The target is a MazG-like family protein from Bacillota.

Target sequence: MSSPGLQGSLARHVKTVEWLKAELVASVASLLRASLDGDGEALGETLATVVVATSVLARRLGIDYDDLERKVAAQVRANIQEEHQLERWYGDFSALERHLRESRRG

Starting minibinder sequence: MSYRERMEELKERLLELAAEAVSAEDEEERRRLMYEMIDVMEEIAEAPRRYFEENEGDVEEPSEIKVVAVPIGDTWFPVGVYFEPVEQ

Predicted complex (target, then binder):
Amino acid sequence: MSSPGLQGSLARHVKTVEWLKAELVASVASLLRASLDGDGEALGETLATVVVATSVLARRLGIDYDDLERKVAAQVRANIQEEHQLERWYGDFSALERHLRESRRG
Amino acid sequence: MSYRERMEELKERLLELAAEAVSAEDEEERRRLMYEMIDVMEEIAEAPRRYFEENEGDVEEPSEIKVVAVPIGDTWFPVGVYFEPVEQ
């Protein structure tokens, strides 16, 4: 009945994951507020916060950063191949794909 | 009020605001409703953080993030998120 090591570790893991989900929700709320305020500096900062929160949450869920990066690249490629409206208008997914390739080589 | 009751209350407030936003014909009114929804989202995020920090009640209960979206014209806009406990 007193085996706190394994159960305590699992309990901490569950708490951490739920806490990170709450942080992600808070970061999205901040992003939406920055957008409505028209505050470009805050918008950049909150976007970065969302990326960090998502990345750390993924790691806690057992998705390593390399795997997450591959999933992101696959999503970007899919949007290019499907001729997503943003790609057609602005080339946004192609630009992101190019950035991701350059980051991997550097 | 219990943690579950608080989260359900916040969910109901968010959904009510979303319904009002769907019905809004004035862009300024819709914008005002969006700020109110953001305020509710901040409370939704704060409640579990406070709950976990204070270590009250069922701290290991997993939850799912649910998205609220409203249609404006032909486009669906995500306007809020809330937590819903995962059934065990």

All structures here are computed, so every effect on binding is a prediction rather than a measurement.

Q: In the binder, Ala45 on helix 2 rests against target Val25 and Ala26, while loop residue Pro62 grazes target Glu18 and Val79 on strand 2 grazes target Leu32. What does A45V+P62H+V79I do?

A: Predicted affinity falls, and the starting sequence remains the working design. The model cannot place the variant reliably. Branched valine may crowd the target helix, though any of the mutations could be responsible.

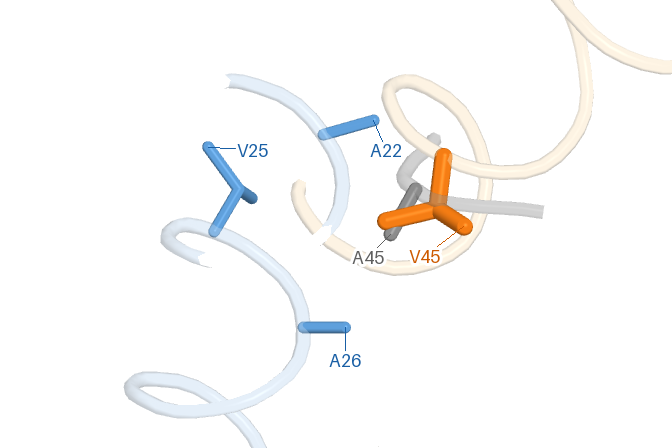
A45V beside target Ala22, Val25 and Ala26, with the old side chain gray, the new one orange and target residues blue. Here and below, any dashes link polar atoms that lie close in one sampled model; the discussion ignores those that don't recur across predictions.

Q: Binder Met34 on helix 2 lies against target Leu36, whereas the binder's helical Ser23 and Glu53 and loop Val59 make no lasting contact. How does S23A+M34L+E53D+V59T fare?

A: It is more likely to bind, by the model, and becomes the working design. Leu34 keeps the contact with target Leu36, and binder Arg49 now meets target Trp19. Leucine may fit its hydrophobic neighbor better, but indirect effects of the other mutations cannot be excluded.

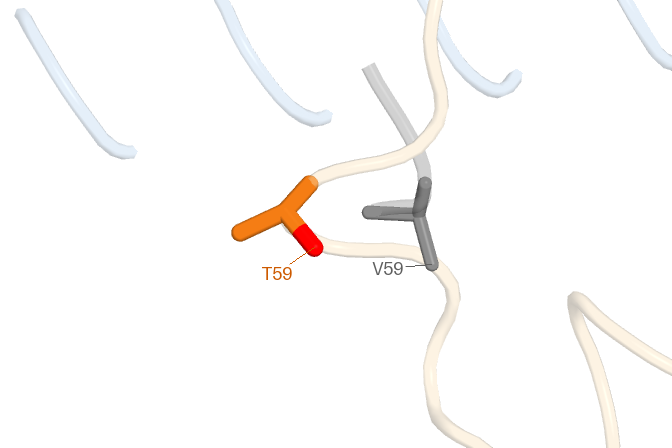
V59T, with the old binder laid onto the new pose and no target residue near enough to draw.

Q: Binder Ala45 meets target Val25 and Ala26. A turn later, binder Arg49 leans on target Trp19 and forms a salt bridge with Glu23, while binder loop residue Glu60 skims target Val14. What follows from A45G+R49Q+E60S?

A: The mutations are predicted to destabilize the complex greatly and are dropped. No dependable binding arrangement emerges. Glycine removes a packing methyl group and tends to loosen helices, which may contribute.

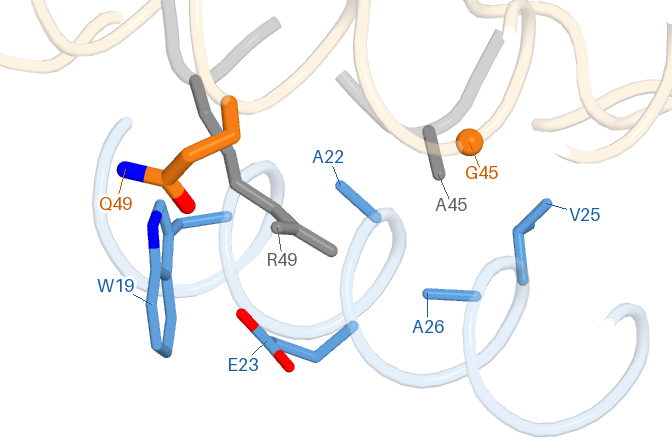
R49Q and A45G laid onto the earlier design's pose, near target Trp19, Glu23, Val25 and Ala26.

Q: Consider R49L+E60K+P62Y+I65A. Binder Arg49 engages target Trp19 and Glu23, the binder's Glu60 and Pro62 brush target Val14 and Glu18 respectively, and Ile65 on its strand 1 covers target Lys21 and Val25. What happens?

A: Predicted affinity falls sharply, so the working design stays. With the variant's position uncertain, the cause is too, though alanine at 65 could leave a hydrophobic gap.

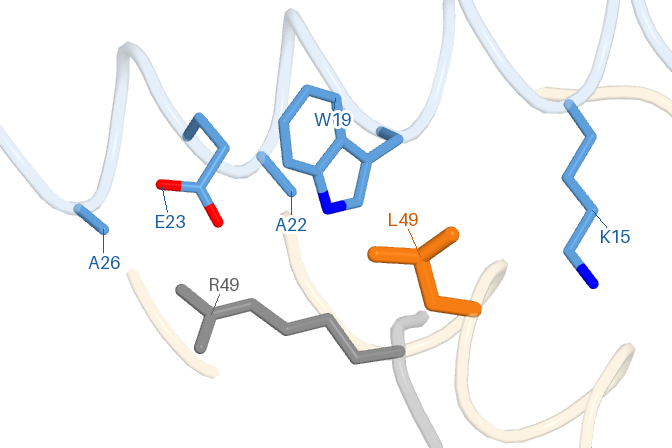
R49L near target Trp19, Ala22 and Glu23.

Q: Phe83 on binder strand 2 covers target Lys21, Ala22 and Val25. Binder Ala45 meets target Val25 and Ala26, and binder Pro62 just reaches target Glu18. What is the effect of A45L+P62K+F83L?

A: By the model, this design is far less likely to bind, and it is set aside. Leu45 adds target Ala22, while Leu83 and Lys62 keep their predecessors' partners. Target Val28 trades binder Met41 for Val81, and binder Arg49 leaves target Trp19. Extra bulk at 45 may be shifting helix 2.

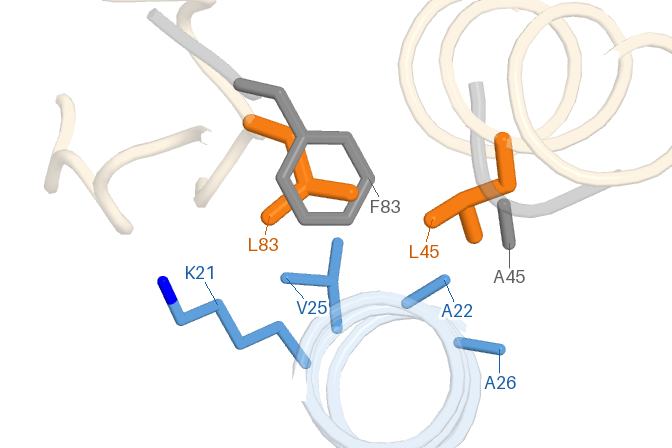
F83L and A45L with target Lys21, Ala22, Val25 and Ala26.

Q: Met41 on binder helix 2 nestles against target Val28, Ala29 and Leu32, and binder Arg49 engages target Trp19 and Glu23. Ser63 on binder strand 1 hydrogen-bonds to target Glu18 and, through its backbone, Lys21. What does M41L+R49K+S63Y bring?

A: It brings a large fall in predicted affinity and is not kept. The model finds no convincing complex. Tyrosine may be too large for serine's close polar contacts, but its effect is not isolated.

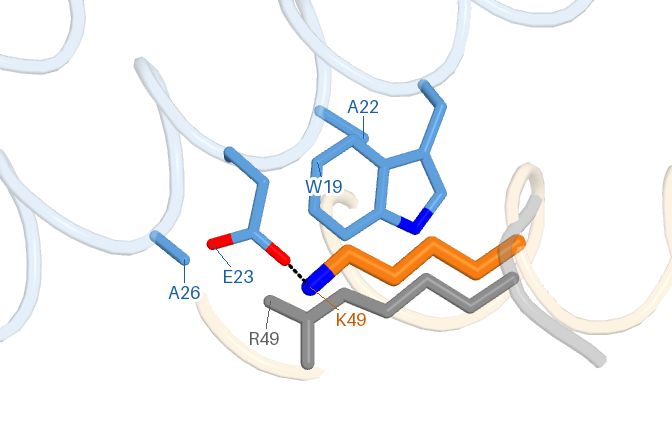
R49K beside target Trp19, Ala22 and Glu23.

Q: Ile38 on binder helix 2 sits among target Ala29, Leu32, Arg33 and Leu36. Binder Ala45 faces target Val25 and Ala26, and binder Pro62 skims target Glu18. How does I38W+A45I+P62R compare?

A: Binding is much less likely, by the model, and the working design stands. There is no trustworthy structure to inspect, but larger side chains at 38 and 45 could hold the helices apart.

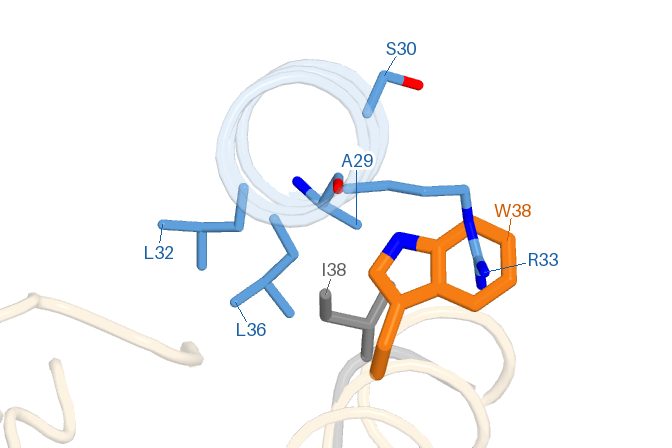
I38W laid onto the earlier design's pose, among target Ala29, Leu32, Arg33 and Leu36.

Q: Binder Ile38 touches target Ala29, Leu32, Arg33 and Leu36, binder Arg49 engages target Trp19 and Glu23, and Val81 on binder strand 2 touches target Val25. What follows from I38A+R49M+V81L?

A: Predicted affinity rises, making this the working design. Ala38 retains target Leu32 and Arg33. Met49 gives up the salt bridge and lies against target Trp19 and Ala22. Leu81 spans target Leu24, Val25 and Val28, although binder Ile65 loses Val25. Wider hydrophobic coverage plausibly outweighs the losses, but no single mutation can take the credit.

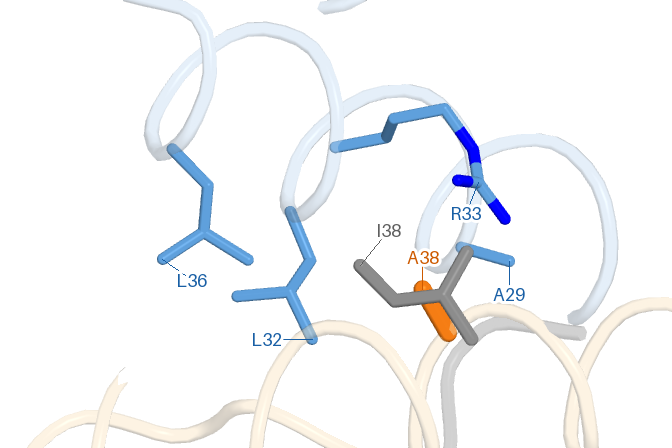
I38A with target Ala29, Leu32, Arg33 and Leu36.

Q: The binder's Pro62 and Val79 lightly touch target Glu18 and Leu32 respectively, and its Phe83 covers target Lys21, Ala22 and Val25. What does P62T+V79L+F83M do?

A: These mutations are predicted to stabilize the complex and are carried forward. Met83 keeps the same partners, Thr62 grazes target Val14 and Glu18, and Leu79 only brushes target Leu32. Binder Tyr35 gains target Arg33 but loses a hydrogen bond to the backbone of Leu36, and target Ala22 passes from binder Met49 to Ala45. Flexible methionine may let the surfaces settle together, though the contacts give no clear explanation.

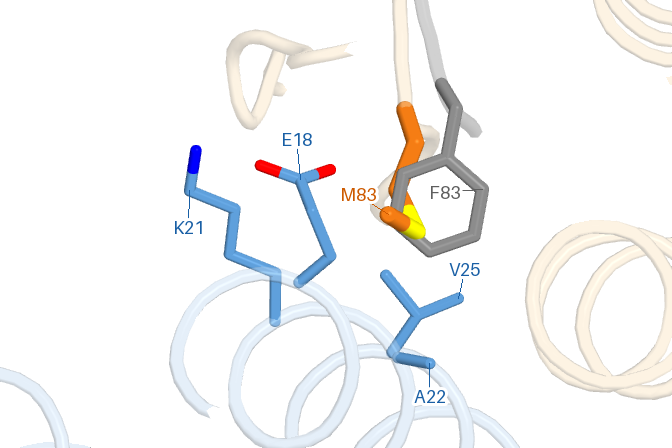
F83M beside target Glu18, Lys21, Ala22 and Val25.

Q: On binder helix 2, Glu42 forms a salt bridge with target Arg33, Ala45 meets target Ala22, Val25 and Ala26, and Pro48 skims Ala22. Binder Leu79 brushes target Leu32. How does E42Y+A45M+P48M+L79E fare?

A: Predicted affinity falls steeply, and the design is discarded. Tyr42 lies on target Ala29 and Arg33 and hydrogen-bonds to Ser30. Met48 reaches target Glu18 and Ala22, Glu79 grazes target Val28, and binder Ile65 gains target Leu24. However, the salt bridge is gone, Met45 loses target Val25, and binder Met41 loses target Val28. The added contacts probably cannot repay disturbed central packing and a charge beside a hydrophobic patch.

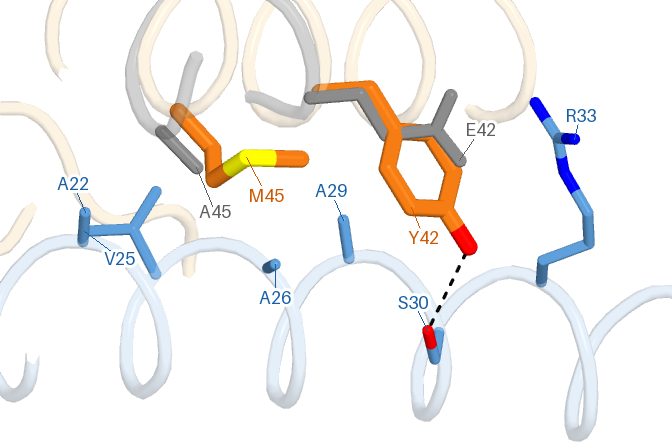
A45M and E42Y with target Ala22, Ala26, Ser30 and Arg33.

Q: Along binder helix 2, Tyr35 rests on target Arg33 and Leu36 and hydrogen-bonds to Asp37. Binder Ala38 now only skims target Ala29, Leu32 and Arg33, and binder Asp39 forms a salt bridge with that arginine. What comes of Y35F+A38E+D39R?

A: The variant is less likely to bind, by the model, and is not adopted. Phe35 keeps the packing without the hydrogen bond, and Glu38 presses against target Ala29, Leu32 and Arg33. Arg39 finds no steady partner, and binder Glu42 also loses its bridge to Arg33. Dismantling this polar network is the likely cost.

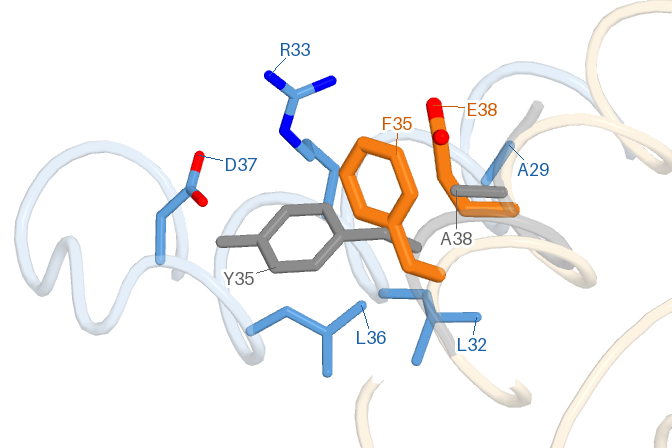
Y35F and A38E near target Leu32, Arg33, Leu36 and Asp37.

Q: Arg31 on binder helix 2 hydrogen-bonds to the backbone of target Leu36, and binder Leu34 packs against that leucine. Binder Tyr35 engages target Arg33, Leu36 and Asp37. What about R31Y+L34A+Y35A?

A: The complex is predicted to be strongly destabilized, leaving the working design unchanged. The model settles on no clear placement. The alanines probably strip away much of the cover around target Leu36.

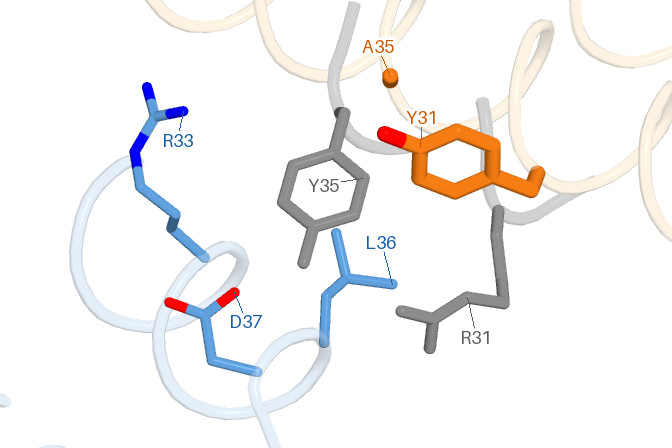
R31Y and Y35A laid onto the earlier design's pose, by target Arg33, Leu36 and Asp37.

Q: The binder's Arg31 and Leu34 hold target Leu36, its Glu42 pairs with target Arg33, and its Leu81 spans target Leu24, Val25 and Val28. What does R31P+L34D+E42Y+L81P do?

A: Modelled affinity falls a long way, and the mutations are dropped. The new contacts cannot be read reliably. Prolines could disrupt both helix and strand, and aspartate is a poor partner for leucine.

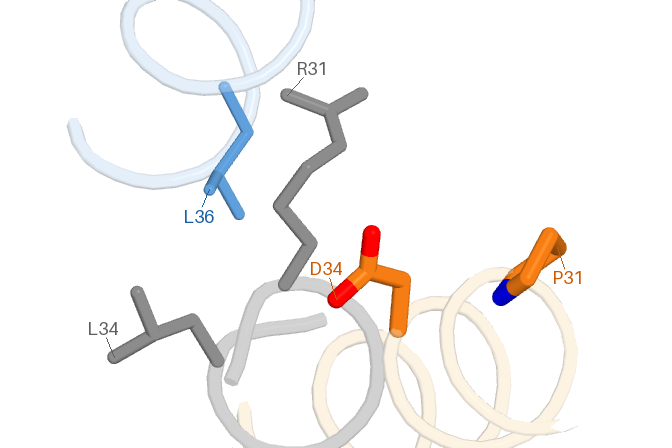
L34D and R31P laid onto the earlier design's pose, beside target Leu36.

Q: Take Y35I+M41W+A45I+E61Y. Binder Tyr35 engages target Arg33, Leu36 and Asp37, binder Met41 covers target Val25, Val28 and Ala29, and binder Ala45 meets target Ala22, Val25 and Ala26. Glu61 in the binder's loop grazes target Val14 and Glu18. What results?

A: The model makes this design far less likely to bind, so it is set aside. Its docking is uncertain. Crowding is plausible, and would agree with the earlier designs that enlarge position 45.

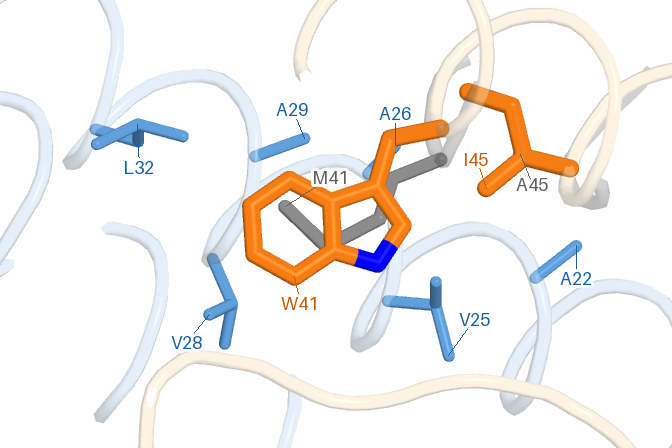
A45I and M41W facing target Ala22, Val25, Val28 and Ala29.

Q: The binder's Tyr35 engages target Arg33, Leu36 and Asp37, and its Glu42 pairs with that arginine. Its Ile65 rests on target Lys21, and its Leu79 brushes target Leu32. How does Y35P+E42M+I65H+L79Q compare?

A: A large destabilization is predicted, and the working design stays. No well-defined complex appears. Proline may distort helix 2, while methionine cannot supply the salt bridge.

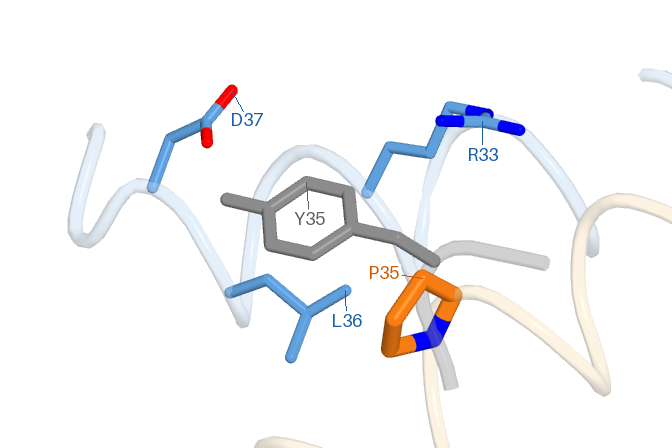
Y35P with target Arg33, Leu36 and Asp37.

Q: Binder Arg31 hydrogen-bonds to the backbone of target Leu36, binder Pro48 skims target Ala22, and binder Met83 covers target Lys21, Ala22 and Val25. What is the effect of R31A+P48Y+M83Y?

A: Predicted affinity falls heavily, and the design is not kept. The binder's placement is unresolved. Alanine cannot make arginine's side-chain hydrogen bond, and the tyrosines may compete for room near target Ala22.

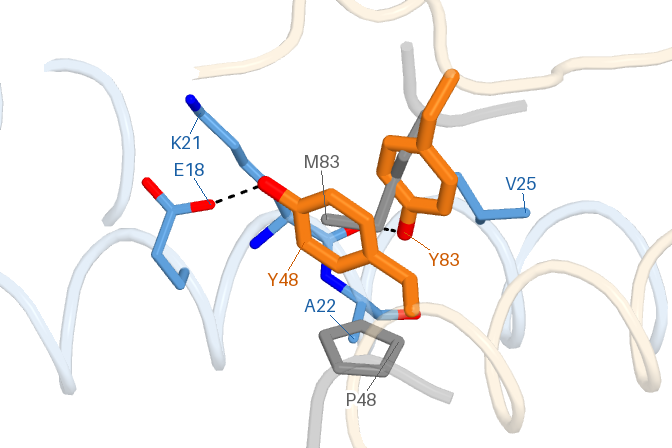
M83Y and P48Y around target Glu18, Lys21, Ala22 and Val25.

The best design overall combines S23A+M34L+E53D+V59T, I38A+R49M+V81L and P62T+V79L+F83M. By the model, it is far more likely to bind than the starting design, and its interface is predicted with confidence.

Final sequence: MSYRERMEELKERLLELAAEAVAAEDEEERRRLLYEMADVMEEIAEAPMRYFDENEGDTEETSEIKVVAVPIGDTWFPLGLYMEPVEQ

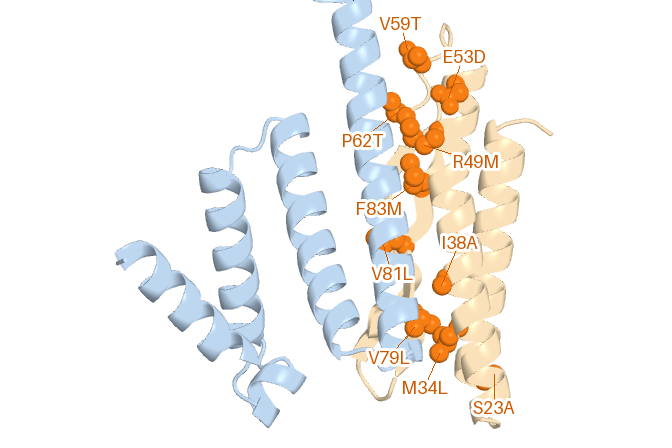
The whole final complex, with the target pale blue, the binder pale orange and side chains that differ from the start as orange spheres.

The predictions favor a binder that covers the target helix from Lys21 to Ala29 with medium-sized hydrophobic side chains: Met41 and Ile44 from binder helix 2, and Ile65, Leu81 and Met83 from its strands. Binder position 45 appears to need alanine against target Ala22, Val25 and Ala26. Every design replacing it fares worse, although always with other mutations present.

At one end of this patch, the favored binder surrounds target Leu36 with hydrophobic Leu34 and the hydrogen-bond donors Arg31 and Tyr35, the latter reaching target Asp37. Its acidic Asp39 and Glu42 pair with target Arg33, and alanine suffices at binder position 38. At the other end, binder Met49 meets target Trp19 with no apparent need for a salt bridge, aromatic binder Phe52 lies on target Lys15 and Glu18, and small, polar binder Ser63 hydrogen-bonds to target Glu18 and Lys21.

As far as combined mutations can show, the predictions favor avoiding bulky rings at binder positions 38, 41 and 63, new prolines in the contacting helix or strands, charges at 34 and 79, and loss of the acidic partners of target Arg33.